Q: The target is the retrotransposon gag domain-containing protein from Trichinella.

Target sequence: MNKTLSLNKLAIDPTAPDAEKEWKFRLLQFQDFVQLTVEPGIDLLKILRLYLTGSTFEYVQGCKTYDEAIAKPNEVYVKPKYVIFARHEFISRKQRDGESLEEFLHALQRLSKNCEYKNVTAEQYREEMIRDAFINNMSSKEIRTRLLEHSVISL

Starting minibinder: SYLDRYEPFLRLFEEVLAEVRALRAAAGSDSEAARERLRELAEGFQLLYQMFERLAARYGGDPELAERVRRLFEEIQREMQ

Structure prediction before any mutation:
């Protein structure tokens, strides 16, 4: 009944609020099709390129394997809005008038708990730091607010 | 069922044909992005047709649906020339 899958282009706006859910759903549809029809030796990366739009494809263009390619959009589309906001609050926190150094340190410790710092490669850490510095140090408060409200920032 | 196995290919080839036609209509602007996308489609749809041929040879199925897939494949080839 619902066995027919459309494998037409996957066009997901990375800034859309539901980009994470849509990516996960469309990837499951693609994987079901592959499992139904694939033979050994088929270059799944070329089939995946049929499925993705040009803009989505740019995120995976440097990938050499299918497994690498399907993992890249997860990093772009599923980063939580809350983490970016939490890191901005943490990085921008200044010592307040009358606040002791001990109180300031405790405030930073509390803020950092929402930032989800994880073990990552040095290159991944560099990319995260570039994003966080870009958001925190841009001069426009209006642009920063809009970026924080819409959750998805890819560099 | 074996008959459902051709339906995904039919739908995907229909969508590929629509994209090729849209890209060629926009090629009055002759953009490099459109040419690059057409090359990607050309590589992928040939491989997808090989998958279809292997499936059809192994399991058989509705000959009417199989012929529709072959006609779509040939039409895509003509549009890409």
């Amino acid at each position: 009944m619902n066995k027919t899958l459309s494998l037409n282009k996957l066009a997901i706006d990375p800034t859309a609020p539901d980009a994470e859910k849509e990516w996960k759903f469309r990837l499951l549809q693609f994987q079901d099709f592959v499992q139904l029809t694939v033979e050994p030796g088929i270059d799944l990366l070329k089939i995946l390129r049929l499925y993705l739009t040009g803009s989505t494809f740019e995120y995976v263009q440097g990938c050499k394997t299918y497994d690498e390619a399907i993992a890249k959009p997860n990093e772009v589309y599923v980063k939580p809005k809350y983490v970016i906001f939490a890191r901005h609050e943490f990085i921008s926190r200044k010592q307040r008038d009358g606040e002791s150094l001990e109180e300031f340190l405790h405030a930073l410790q509390r803020l950092s708990k929402n930032c989800e710092y994880k073990n990552v490669t040095a290159e991944q850490y560099r990319e995260e730091m570039i994003r966080d510095a870009f958001i925190n140090n841009m001069s426009s408060k209006e642009i920063r607010t809009r970026l924080l409200e819409h959750s998805v920032i890819s560099l | 069922s074996y008959l459902d196995r051709y339906e995904p290919f039919l739908r995907l080839f229909e969508e590929v044909l629509a994209e090729v036609r849209a890209l060629r209509a926009a090629a009055g602007s002759d953009s490099e992005a459109a040419r690059e996308r057409l090359r990607e489609l050309a590589e992928g749809f040939q491989l997808l047709y090989q998958m279809f041929e292997r499936l059809a040879a192994r399991y058989g199925g509705d000959p009417e649906l199989a012929e529709r897939v072959r006609r779509l494949f040939e039409e895509i080839q003509r549009e890409m020339q």

A: The structures and every effect on binding are computed, judged from a model's view of the interface rather than measured.

Q: What does the first step, R37I in the binder's second helix, do?

A: The design is predicted to bind more weakly. Arginine hydrogen-bonds to the backbone of target R49, L50 and L52, which isoleucine's side chain cannot do. Losing that anchor is a likely cause, though the variant has no reliable modelled placement.

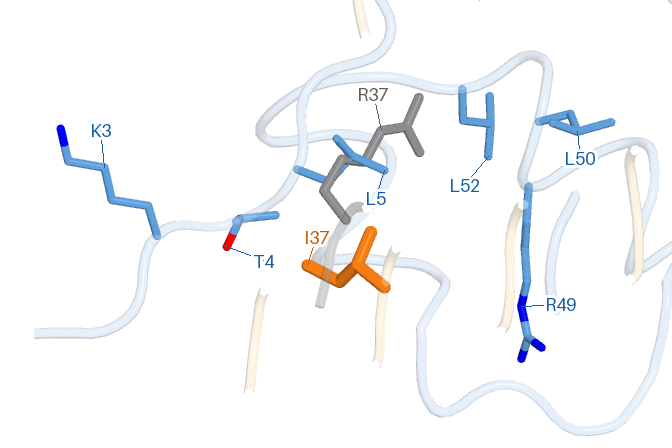
R37I near target R49, L50 and L52, with the old side chain gray, the new one orange and target residues blue. These views use one predicted model apiece and draw its polar contacts as dashes; the text goes by what most predictions agree on, which may be fewer bonds.

Q: What about R11K and L12F in the first helix, with E36L and E43Q in the second?

A: Together they are predicted to be deleterious. Binder L12 rests against target L7, while the other replaced residues only graze the target. Phenylalanine may crowd that spot, but the new arrangement is uncertain and no edit is isolated.

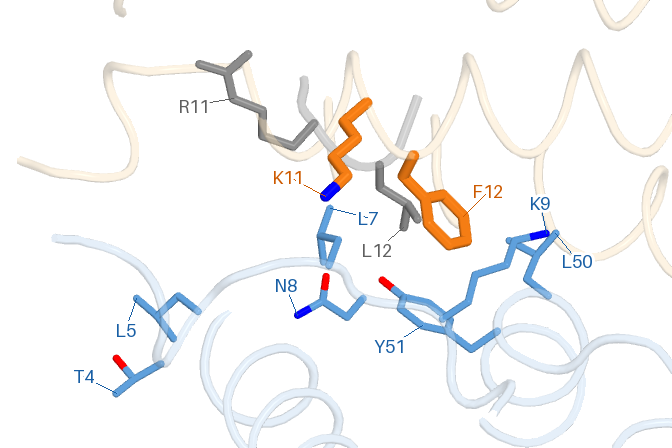
L12F and R11K near target L5, L7 and L50.

Q: And E19T in the first helix, with R37W, E40M and G44A in the second?

A: This is a far poorer predicted binder. It gives up the arginine's backbone bonds and binder E40's contact with target F57. The model cannot place it with confidence, so the cause stays open.

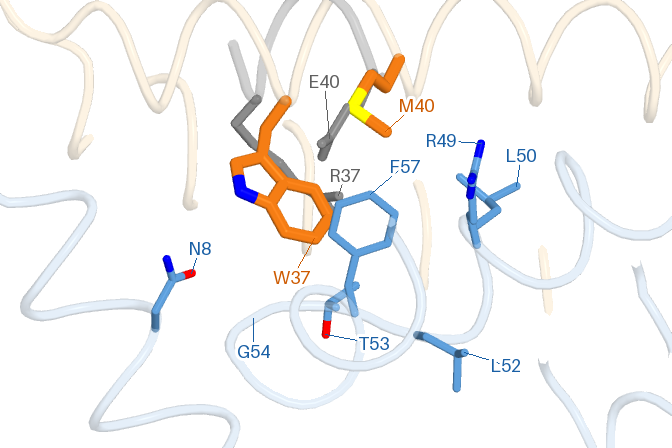
R37W and E40M near target R49, L52 and F57.

Q: How does E15Q, in the first helix, fare?

A: It is predicted to bind more tightly and becomes the template. Glutamate hydrogen-bonds to target S6 and touches N8; glutamine bonds to target N8 and the backbone of K9. Binder P8 also gains contact with target L7. A neutral side chain may settle better along this loop.

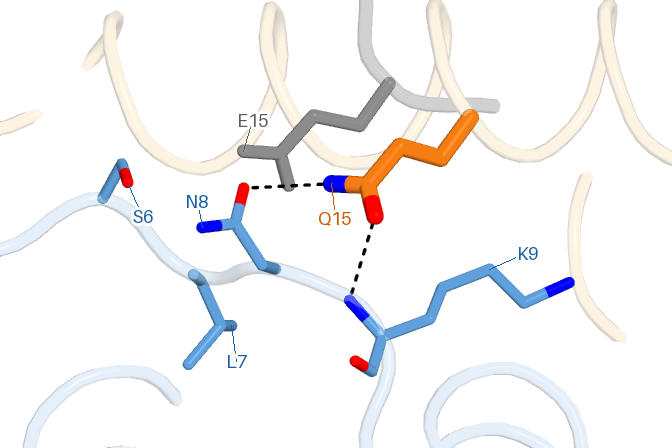
E15Q beside target S6, L7, N8 and K9.

Q: What happens with E19P, L48V, R58M and Y59L?

A: The design is much less likely to bind, by the model, and its position on the target is unclear. Salt bridges from binder E19 to target K9 and binder R58 to target E39 are removed. Valine shortens a second-helix side chain lying against target F33 and L50, and proline may distort the first helix. Any of these could contribute.

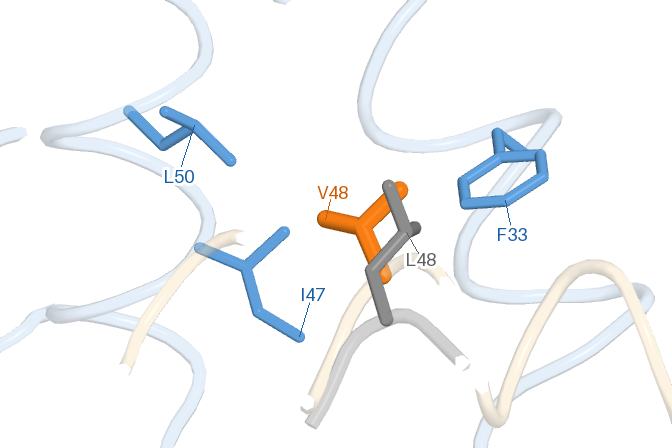
L48V near target F33, I47 and L50.

Q: What about L55Y in the second helix?

A: It is predicted to be neutral, so the template stays. Leucine touches target L36, whereas tyrosine touches neighbouring T37, and binder P8 loses target L7. There seems to be room for a ring here, without any reward.

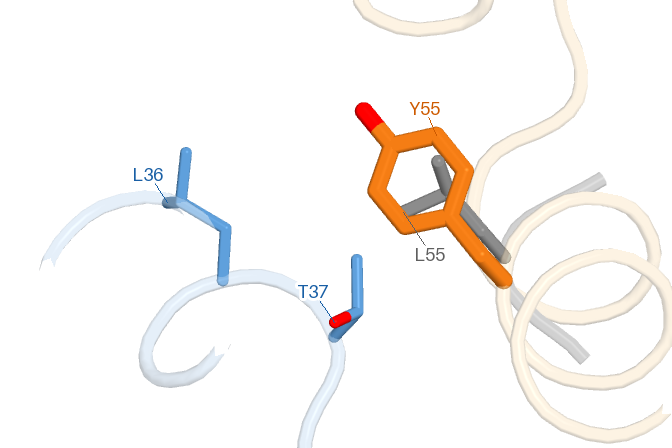
L55Y beside target L36 and T37.

Q: And V16S in the first helix with L47A in the second?

A: The pair is predicted to bind far better, making a new template. Serine keeps valine's contact with target L50 and adds a hydrogen bond to target K9. Leucine touches target I42, D43 and I47, but alanine touches only I47. Meanwhile binder F45 reaches target L50, binder L48 moves from target L50 to I47, and binder R54 meets target I42. Less bulk may let the helix reseat, though the serine could matter as much.

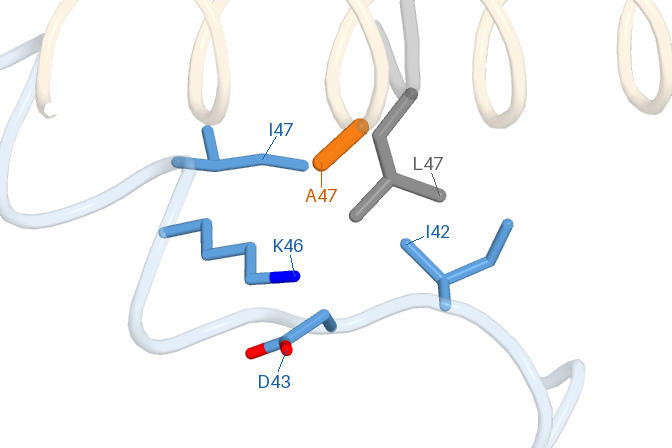
L47A near target I42, D43, K46 and I47.

Q: What does E40A do in the second helix?

A: It gives a better predicted binder and is carried forward. Glutamate hydrogen-bonds to target Q61; alanine instead sits against target F57. Binder R37 gains bonds to target T53 and the L50 backbone, and binder L12 reaches target L50. A small nonpolar group probably suits the aromatic ring and leaves room for the arginine.

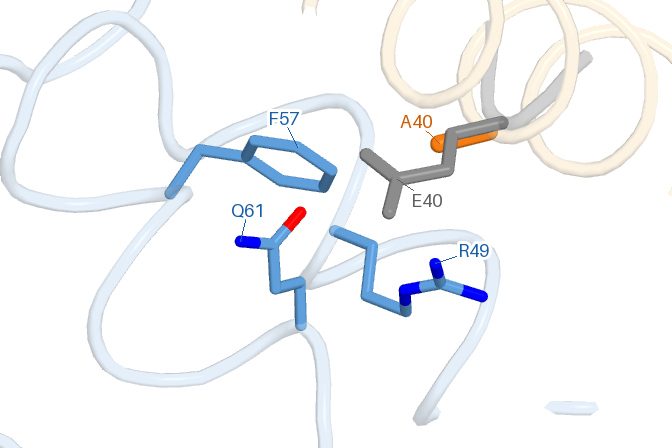
E40A near target R49, F57 and Q61.

Q: How about L12I, R37Y, Q50D and M51I?

A: Predicted binding is much weaker. Binder I12 loses target F33, and binder D50 makes no lasting contact. Binder I51 touches target V38 and I42 but drops methionine's contacts with F33, V34, T37 and I47. Tyrosine bonds to target K9 and the L52 and G54 backbone, yet loses the R49 and L50 backbone. The blame cannot be divided among the edits.

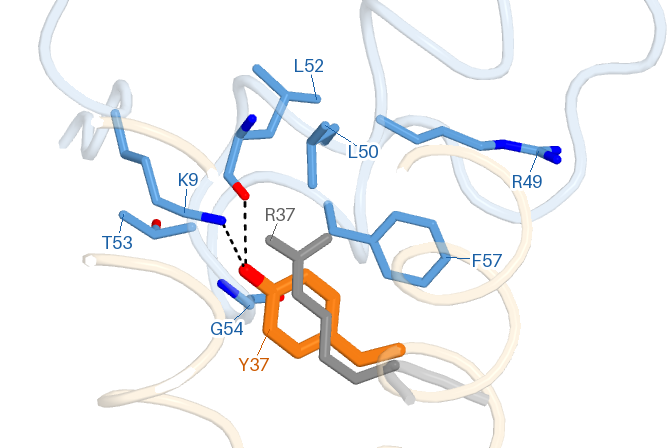
R37Y near target K9, R49, L50, L52 and G54.

Q: And L12E alone?

A: It is predicted to be strongly deleterious. Leucine nestles among target L7, F33 and L50, while glutamate only brushes K9, L50 and Y51. Binder Q15 also loses its hydrogen bonds to the target loop. A charge probably fits badly in this greasy patch, unsettling its neighbours too.

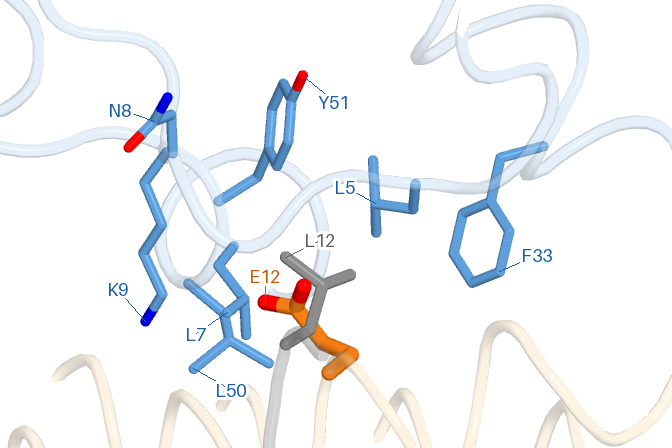
L12E near target L7, F33, L50 and Y51.

Q: What does Q15M change?

A: Predicted binding is about the same, and glutamine stays. Methionine still lies against target N8 and K9, without the hydrogen bonds, and binder L12 loses target L7. Those bonds therefore look dispensable; a long, uncharged side chain may be what counts.

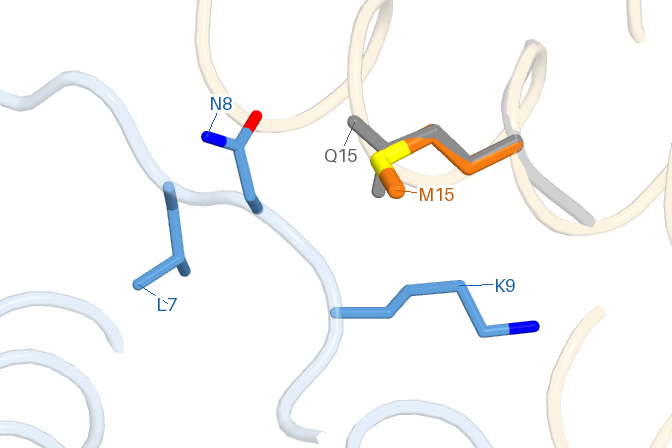
Q15M beside target L7, N8 and K9.

Q: What about R11D in the first helix, with L41I, Q50L and M51A in the second?

A: This design is more likely to bind, by the model, and becomes the template. Where arginine skims the loop, aspartate touches target S6 and bonds to the L7 backbone. Binder position 41 still only grazes the target. The new leucine leans on target I42, and alanine trades methionine's broad contacts for target V38 and I42. The loop bond and nonpolar cover on I42 may outweigh losses such as binder L12's contact with target F33, but no edit is tested alone.

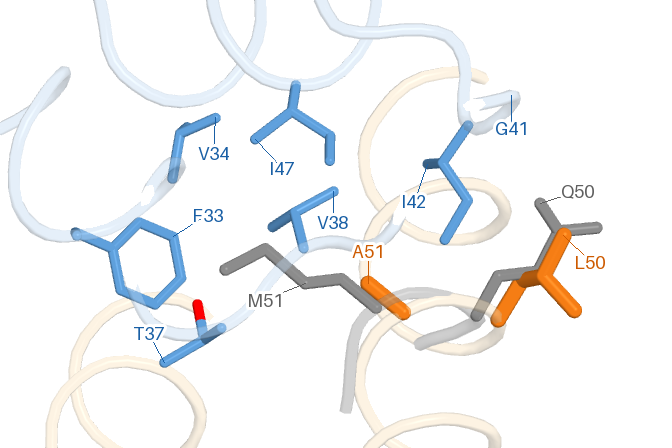
M51A and Q50L near target F33, V38 and I42.

Q: And R37K with R54Q, both in the second helix?

A: They are predicted to bind worse. Lysine keeps the bonds to the target R49 and L52 backbone but misses L50. Glutamine touches target E39 and I42 as arginine does, without the positive charge. Either lysine's narrower bonding or the lost charge beside E39 could be responsible.

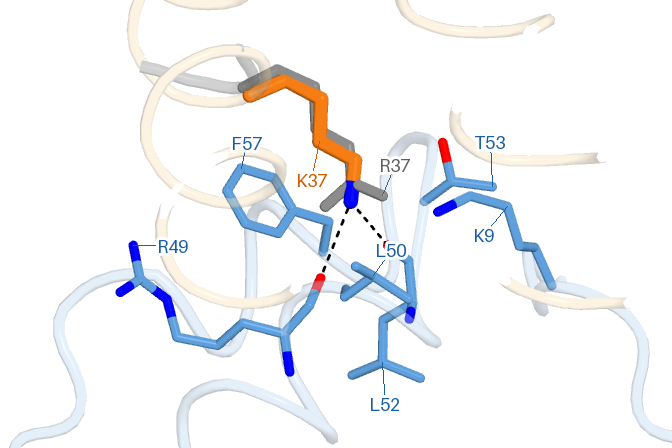
R37K near target R49, L50, L52 and T53.

Q: What about R5W, F9I, D11M and L12Y, all in the first helix?

A: The result is a much poorer predicted binder. Tryptophan keeps the contact with target T37, but isoleucine loses it, retaining F33. Methionine gives up the bond to the target L7 backbone and touches T4, while tyrosine exchanges target L50 for F33 and Y51. The combined reshaping may displace the binder, since its L48 and A51 lose contacts too.

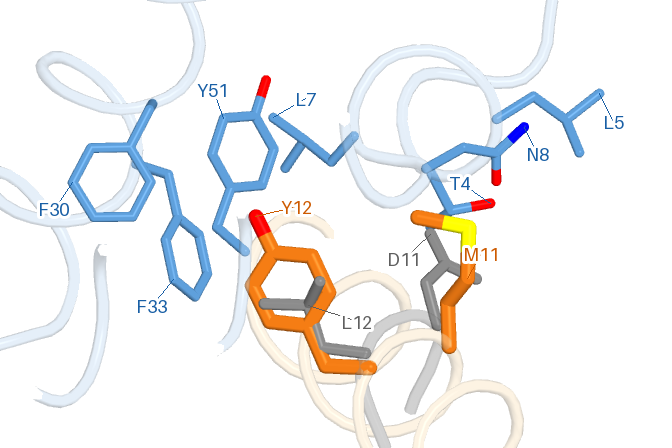
L12Y and D11M near target T4, L7, F33 and Y51.

Q: How does A40D fare?

A: The design is predicted to bind more weakly. Aspartate still meets target F57, but binder R37 loses contact with target T53 and its bond to the L50 backbone. As with the earlier glutamate, an acid here seems to interfere with the arginine's seating.

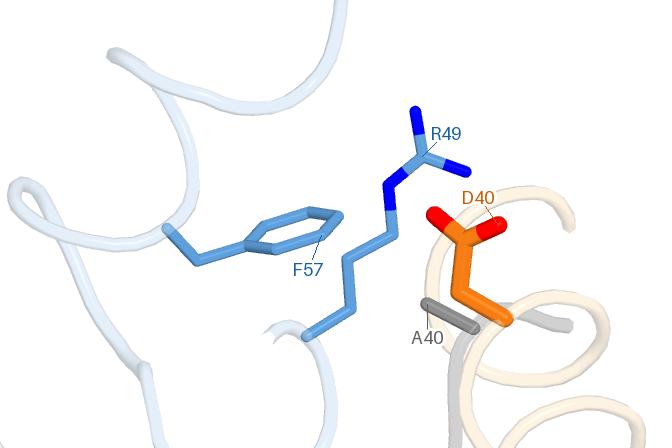
A40D beside target R49 and F57.

Q: And R5N, near the start of the first helix?

A: The edit is predicted to be neutral and is not kept. Both side chains touch target T37. Binder I41 and L48 gain target L50 as binder L12 loses it. This position seems not to need a long, charged residue.

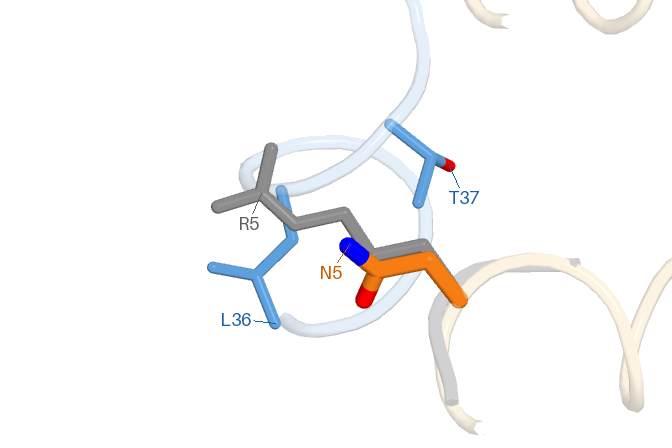
R5N beside target L36 and T37.

Q: What does E19W do?

A: It makes the design far less likely to bind, by the model. Glutamate forms a salt bridge with target K9 and a hydrogen bond to T53; tryptophan merely rests against both. Binder R37 also loses its bond to the target L50 backbone. Bulk apparently cannot replace the charge pairing.

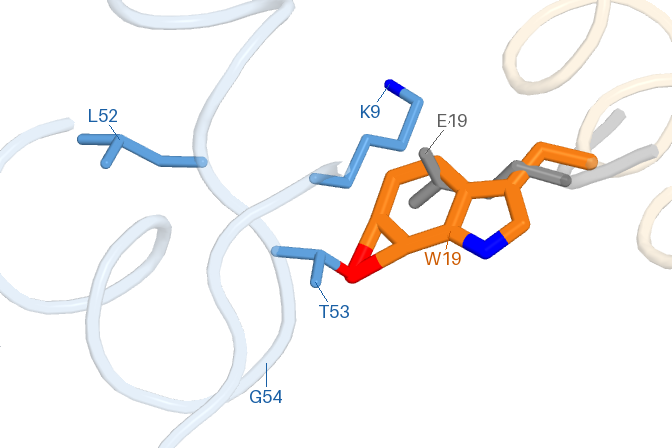
E19W near target K9 and T53.

Q: And D11W with R37Y?

A: That pair is predicted to bind far worse. Tryptophan spreads over target S6 through K9 and Y51, bonding to the S6 and L7 backbone, but binder P8, L12 and Q15 each lose an interaction. Tyrosine bonds to target T53 and forfeits the arginine's backbone bonds. Either edit could be at fault, and the wider contact does not compensate.

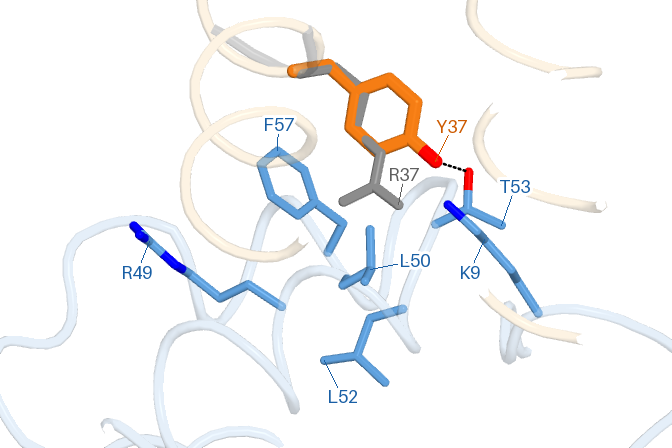
R37Y near target R49, L50, L52, T53 and F57.

Q: Which design is best overall?

A: The template from step 12, carrying R11D, E15Q, V16S, E40A, L41I, L47A, Q50L and M51A. It is predicted to bind far better than the start, with a confidently modelled interface.

Final sequence: SYLDRYEPFLDLFEQSLAEVRALRAAAGSDSEAARERLRAIAEGFQALYLAFERLAARYGGDPELAERVRRLFEEIQREMQ

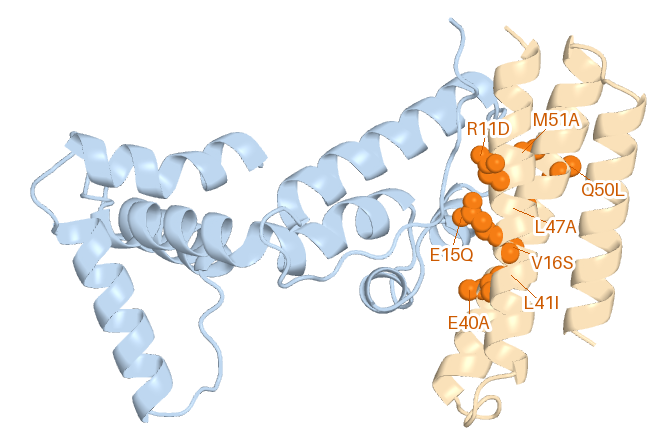
The final complex, with the target pale blue, the binder pale orange and side chains that differ from the start as orange spheres.

Q: What does this target want from a binder?

A: The predictions favor arginine at binder position 37, bonding to the backbone of target R49, L50 and L52, with alanine at binder 40 against target F57. On the binder's first helix, they favor leucine at 12 against target L7 and L50, an uncharged glutamine or methionine at 15, and glutamate at 19 paired with target K9.

Binder D11 and S16 bonding to the target's N-terminal loop, small A47 and A51, and binder L50 over target I42 are favored too, though only as parts of combined edits. Binder F9 and L48 cover target F33, and binder R58 pairs with target E39, but their individual worth is untested. Binder positions 5 and 55 tolerate some change.

The predictions argue against replacing binder R37, placing an acid at binder 12 or 40, or trading the salt bridge at binder 19 for aromatic bulk.